Q: The target is the endoribonuclease YbeY from the Parcubacteria group, possibly a single domain of it. Its sequence is: MASIGLEGERLGRLAKEALVFLGQKDSYIEVNLVNGSVMKSLNARFRGKNQTTNVLSFGASKVFPKLPKKAKKFLGEVYLDPAYIKSRGENLEHLLIHGLLHLLDFSHERYDDRIKMERLENKLLKWQKIKS

The starting design is a 78-residue minibinder: MTDEELLKQLDKLEKEVEAAEINPSHRHKARMLIQVGRDMIEQGAPPEDVQQLINVARKFFKKLKKIAAEDGSYGADN

Predicted starting complex, target first:
Amino acid sequence: MASIGLEGERLGRLAKEALVFLGQKDSYIEVNLVNGSVMKSLNARFRGKNQTTNVLSFGASKVFPKLPKKAKKFLGEVYLDPAYIKSRGENLEHLLIHGLLHLLDFSHERYDDRIKMERLENKLLKWQKIKS
Amino acid sequence: MTDEELLKQLDKLEKEVEAAEINPSHRHKARMLIQVGRDMIEQGAPPEDVQQLINVARKFFKKLKKIAAEDGSYGADN
């Protein structure tokens, strides 16, 4: 297998393509693939939970000035544990999209309906399968 | 690789984070990642796992510096 960095790069490109699909071409996220030890420690520090999980999302600062030029907007980070995800029979790309949509909601993009979120997740996953 | 070497990497990163002109909220997240690394060492995590966290924290800090340089706004609340 290529290094975890190559898989992280692939998922980073996927995230960028998903944002373009959603009309968010000037936004970006950081995608990090981590092992269970790192994920557990992140979850403990940031969420107070002493256990691993499949995905964590952390939004960027909500206090950004409105920029006079078209600067790119950093939405935040998504952390994924690929081994944990695989062990549970879950889909790595689906969880990335799930985390990305939560970052858009945190950034005040107004995806405020749970049903709308699920529909967007399914739409993006279908779109990805057509592209691959 | 020893805990002392890993702590030195975290200390160096912390000094760089505190000196940088970046958004205060982003600095706070960078501090939290550094503390995760210290927590991992204290809890006896394998050195390679701590190194992975350090690499993540450095990647994040590099991005924060790039954001601050591109916007010019994180040192002042615009």

Where do they meet?

A: The binder's second helix lies against a target helix bearing V38, S41, R45 and F46. Its third helix crosses target strands that include E30, N32, E77 and Y79, and reaches the target's F74 in a loop. All structures and binding effects here are computed, not measured. Each variant is made from and compared with the template, the best design so far.

Q: What does D to L at position 71 do?

A: Computed binding goes up. On the binder's third helix, D71 only grazes the target's L67, whereas leucine packs against it. A nonpolar side chain is probably a better neighbor for that leucine than a carboxylate. This variant becomes the template.

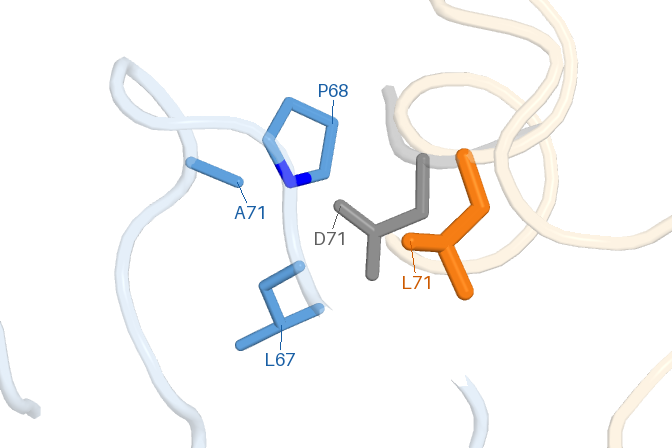
D to L at binder position 71, with the old side chain gray, the new one orange, and target residues L67, P68 and A71 blue. Here and below, any dashes link polar atoms that lie close in one sampled model; the discussion ignores those that don't recur across predictions.

Q: And M to Q at position 32?

A: The calculation disfavors it. M32, on the binder's second helix, rests against the target's R45 and F46. Glutamine keeps only F46, and the binder's K29 loses its own packing on that ring. Methionine's flexible, nonpolar chain seems to suit this patch better than an amide, and it stays.

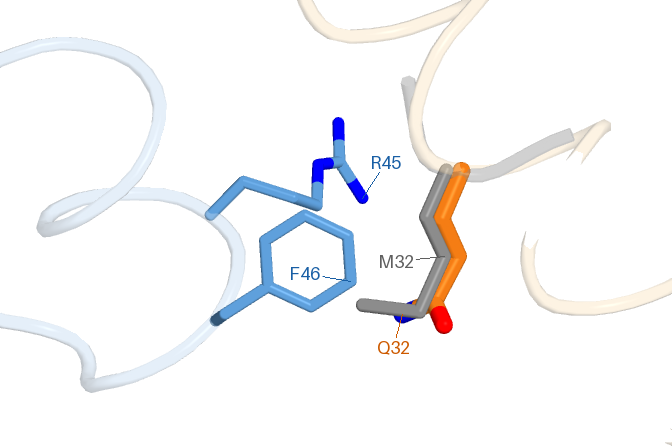
M to Q at binder position 32, beside target residues R45 and F46.

Q: What about K to A at position 8?

A: Computed binding is about the same. This position is on the binder's first helix, where neither residue has a lasting contact with the target. The binder's V36 stops packing on the target's L42, at no evident cost. The template keeps K8.

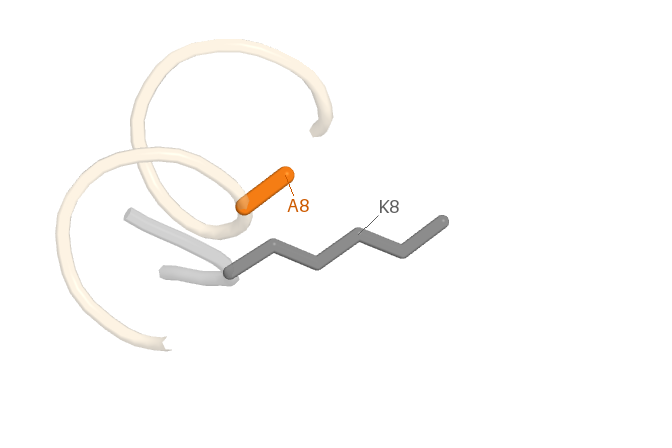
K to A at binder position 8, with no target residue close enough to draw.

Q: How does A to V at position 45 fare?

A: It is predicted to bind far worse, so the edit is dropped. The binder's A45 sits in a loop with no stable target contact, and valine merely brushes the target's S37. The contacts don't explain so large a loss, though the loop may tolerate a branched side chain poorly.

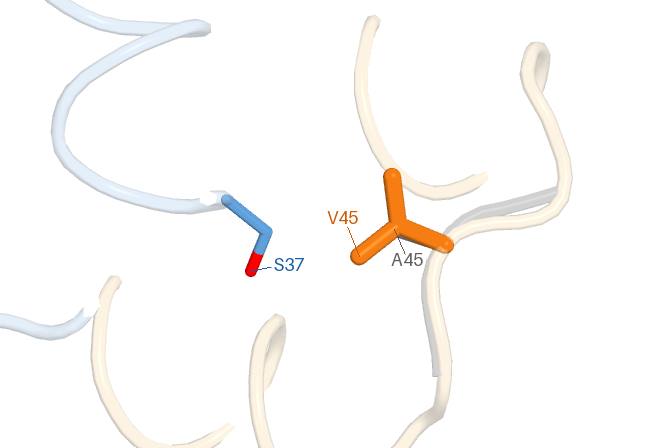
A to V at binder position 45, near target residue S37.

Q: What happens with A to L at position 76?

A: This edit is favored by the calculation. Alanine, in a loop near the binder's end, has no steady partner, while leucine lightly touches the target's K66 and P68. Elsewhere, the binder's H26 gains packing on the target's F64, and the binder's Y74 on the target's A71. The benefit may therefore come partly from a better fit along that target loop. L76 joins L71 in the template.

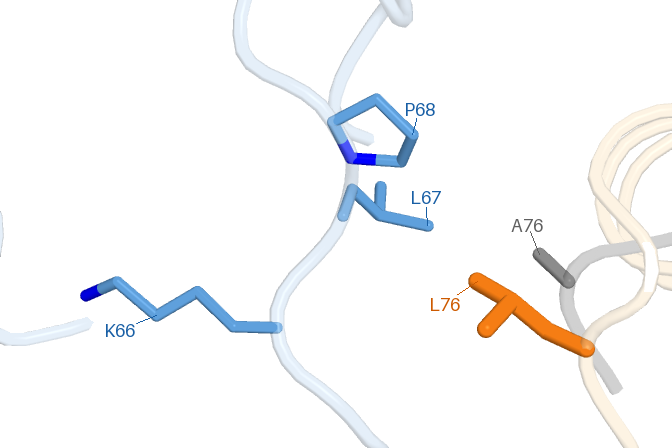
A to L at binder position 76, with target residues K66, L67 and P68.

Q: What does M to Q at position 32 do on this template?

A: Computed binding goes down again. As before, glutamine holds on to the target's F46 but loses R45. The binder's L76 now packs on the target's P68, while the binder's H26 comes off the target's F64. Losing R45 is common to both variants, which suggests that this packing matters. M32 is retained.

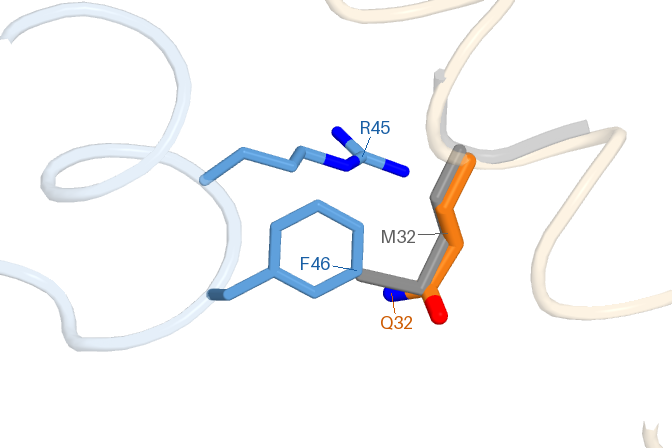
M to Q at binder position 32, shown with target residues R45 and F46.

Q: And E to K at position 70?

A: The variant is predicted to bind worse. E70, on the binder's third helix, skims the target's A71 and K72; lysine has no steady contact. Reversing the charge near K72 plausibly turns a weak attraction into repulsion. The binder's L76 gains packing on the target's L67 and P68, but that does not make up the loss, and E70 stays.

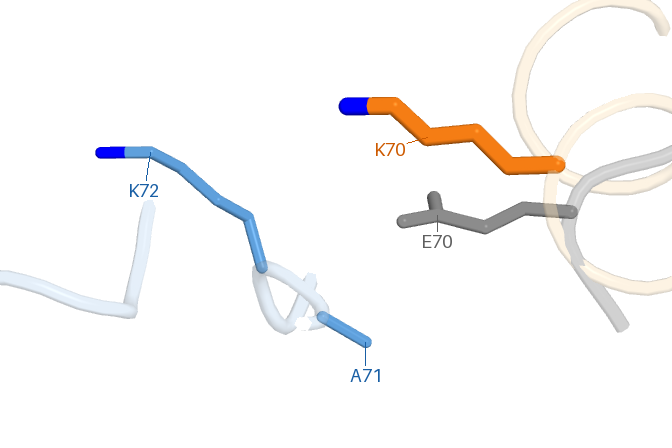
E to K at binder position 70, near target residues A71 and K72.

Q: What about K to Y at position 63?

A: It is disfavored by the calculation. From the binder's third helix, K63 lies against the target's E30 and F74. Tyrosine keeps E30 but trades F74 for the target's Y28. That may be a poor exchange, and it also removes a positive charge beside the acidic E30. The template is unchanged.

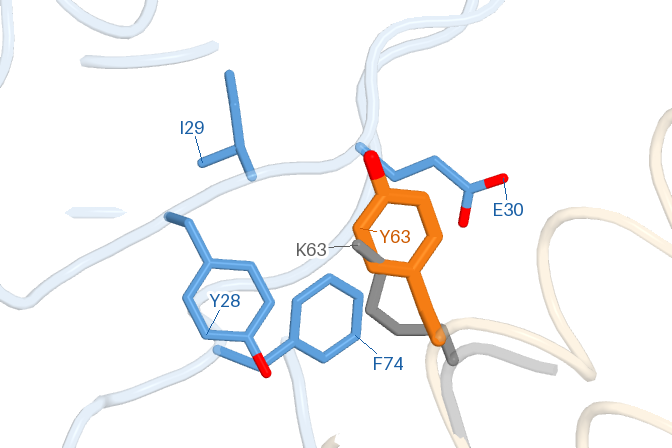
K to Y at binder position 63, among target residues Y28, I29, E30 and F74.

Q: How does F to L at position 60 turn out?

A: Predicted binding hardly moves. F60, also on the binder's third helix, packs against the target's E77. Leucine does likewise and adds the target's F74, while the binder's K29 loses its packing on the target's F46. An aromatic ring appears dispensable here, but with no gain, the template keeps F60.

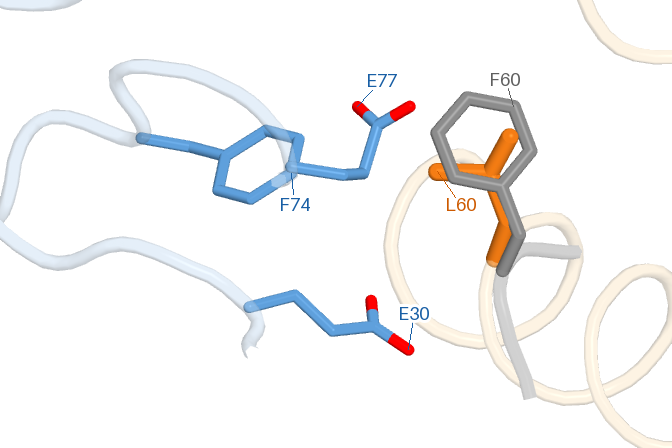
F to L at binder position 60, with target residues E30, F74 and E77.

Q: And F to R at position 60?

A: Computed binding falls sharply. Arginine preserves the packing on the target's E77 and even forms a salt bridge with it, and the binder's L76 gains packing on the target's P68. The contacts alone don't account for the drop. Since leucine is tolerated, a likely reason is that stripping water from a charged group here costs more than the bridge repays. The edit is not kept.

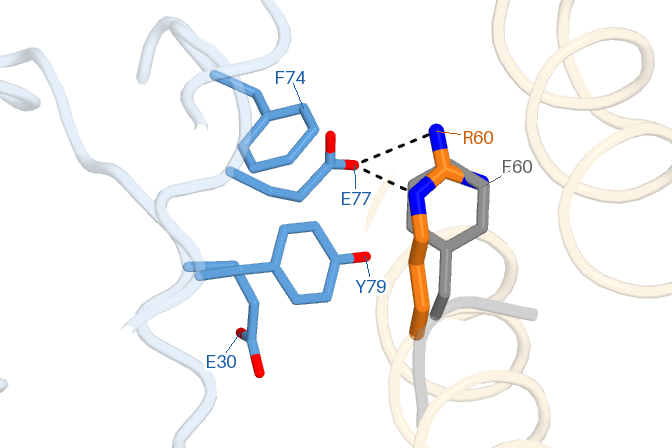
F to R at binder position 60, with target residues E30, F74, E77 and Y79.

Q: What does D to S at position 77 do?

A: The calculation shows no real preference. In the binder's terminal loop, aspartate and serine alike make only glancing contact with the target's P65, so the charge seems to matter little. The binder's D77 remains.

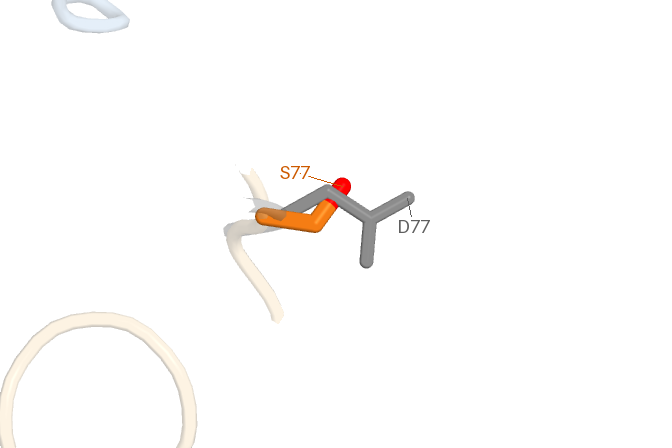
D to S at binder position 77, with no target residue near enough to show.

Q: What about D to L at position 39?

A: It is strongly disfavored by the calculation. D39, on the binder's second helix, forms a salt bridge with the target's R45. With leucine, the binder cannot be placed reliably on the target, so its new contacts are unknown. Loss of the charge pair is the natural inference, and D39 stays.

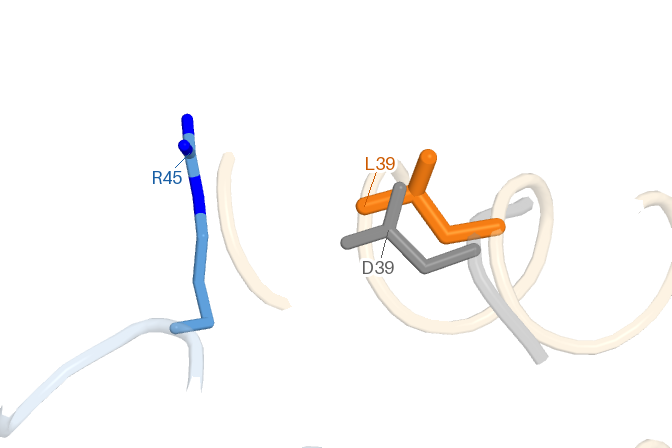
D to L at binder position 39, beside target residue R45.

Q: How does Q to N at position 52 fare?

A: Computed binding goes down. Q52, on the binder's third helix, hydrogen-bonds to the target backbone at L33 and N35 and nestles against the target's V34 and V38. Asparagine retains N35 and V38 but loses L33 and V34. It offers the same amide on a chain one carbon shorter, so reach is probably the issue. The template keeps glutamine.

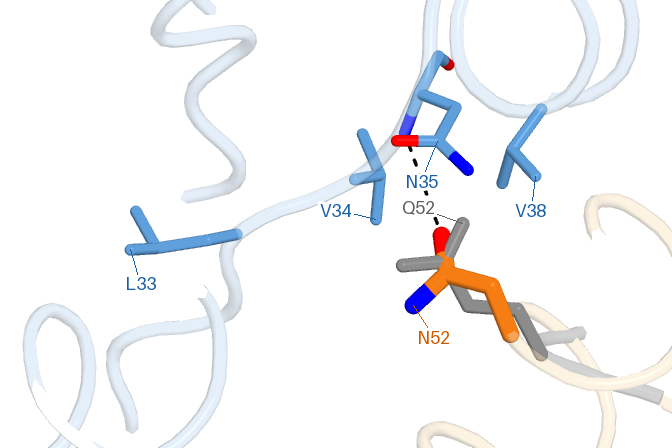
Q to N at binder position 52, with target residues L33, V34, N35 and V38.

Q: And K to E at position 29?

A: This variant is predicted to bind far worse. From the binder's second helix, K29 packs on the target's F46, hydrogen-bonds to its G59 backbone and forms a salt bridge with its E77. Glutamate loses all of that and just grazes the target's S61. The binder's K59 also loses its hydrogen bond to the target's V31 backbone. Glutamate cannot donate a hydrogen bond as lysine does, and E77 probably repels it. K29 is retained.

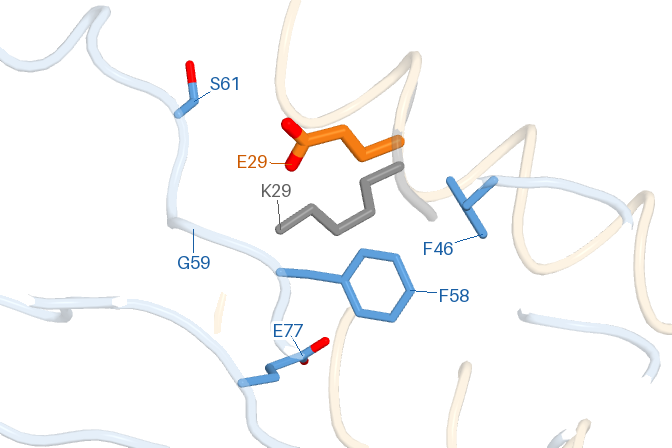
K to E at binder position 29, among target residues F46, F58, G59, S61 and E77.

Q: What happens with I to E at position 67?

A: Computed binding drops steeply. I67, on the binder's third helix, leans on the target's F74. Glutamate gives that up for a hydrogen bond to the target's Y28, apparently a poor substitute for nonpolar contact with an aromatic ring. I67 stays.

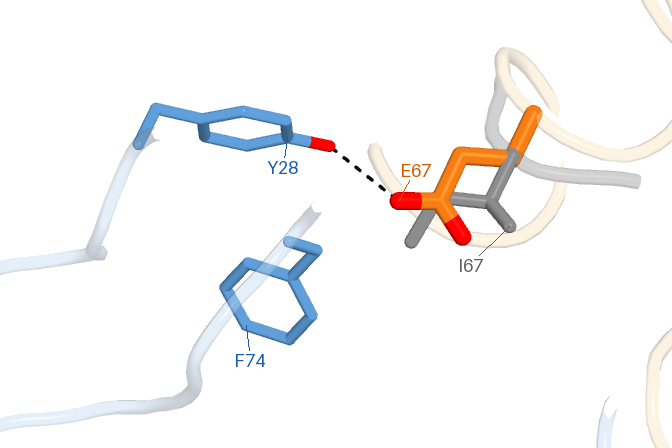
I to E at binder position 67, near target residues Y28 and F74.

Q: What about K to A at position 63?

A: The calculation heavily disfavors it, and the template stands. Where lysine packs on the target's E30 and F74, alanine scarcely reaches E30. Tyrosine and alanine both give up the charge and the F74 contact, but tyrosine still packs against the target, which may explain its smaller penalty.

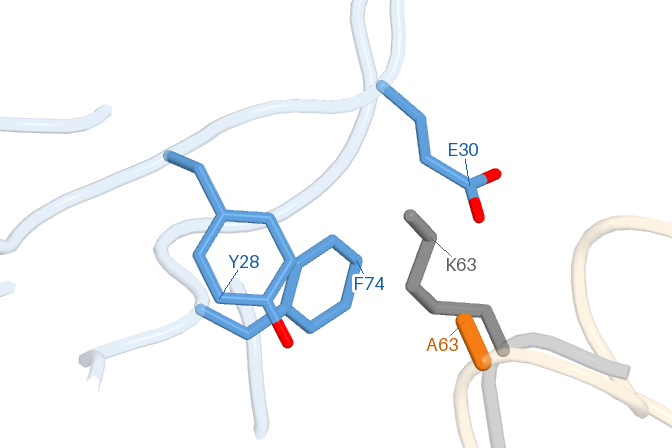
K to A at binder position 63, with target residues Y28, E30 and F74.

Q: Which design comes out best overall?

A: The one carrying D to L at position 71 and A to L at position 76. It is predicted to bind far better than the start, and its interface is modelled with confidence. Its sequence is: MTDEELLKQLDKLEKEVEAAEINPSHRHKARMLIQVGRDMIEQGAPPEDVQQLINVARKFFKKLKKIAAELGSYGLDN

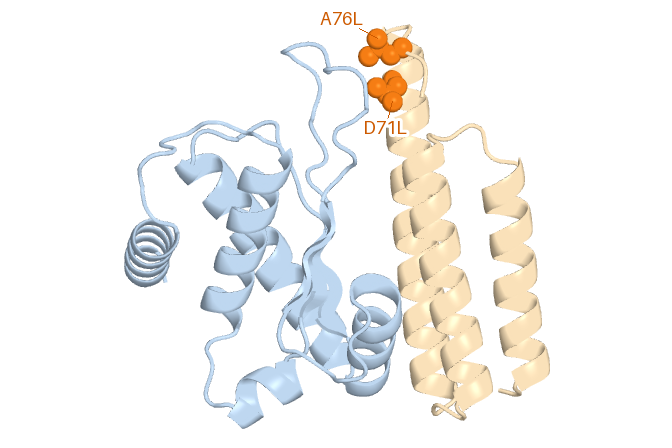
The whole final complex, with the target pale blue, the binder pale orange, and the changed side chains, L71 and L76, as orange spheres.

Q: So what does this target want from a binder?

A: On the binder's second helix, the predictions favor lysine at 29 for the target's E77 and G59 backbone, aspartate at 39 for its R45, and methionine at 32 across its R45 and F46. On the third helix, they favor glutamine's reach at 52, a nonpolar phenylalanine or leucine at 60, and lysine at 63 with isoleucine at 67 against the target's F74. The predicted gains come from leucines at binder positions 71 and 76, beside the target loop around L67 and P68.

The calculation disfavors reversing the charge at binder positions 29 or 70, replacing the acid at 39 with leucine, shortening 52, and putting tyrosine or alanine at 63 or valine at 45. It also disfavors the polar or charged replacements tried at 32, 60 and 67, even when they bring a new salt bridge or hydrogen bond.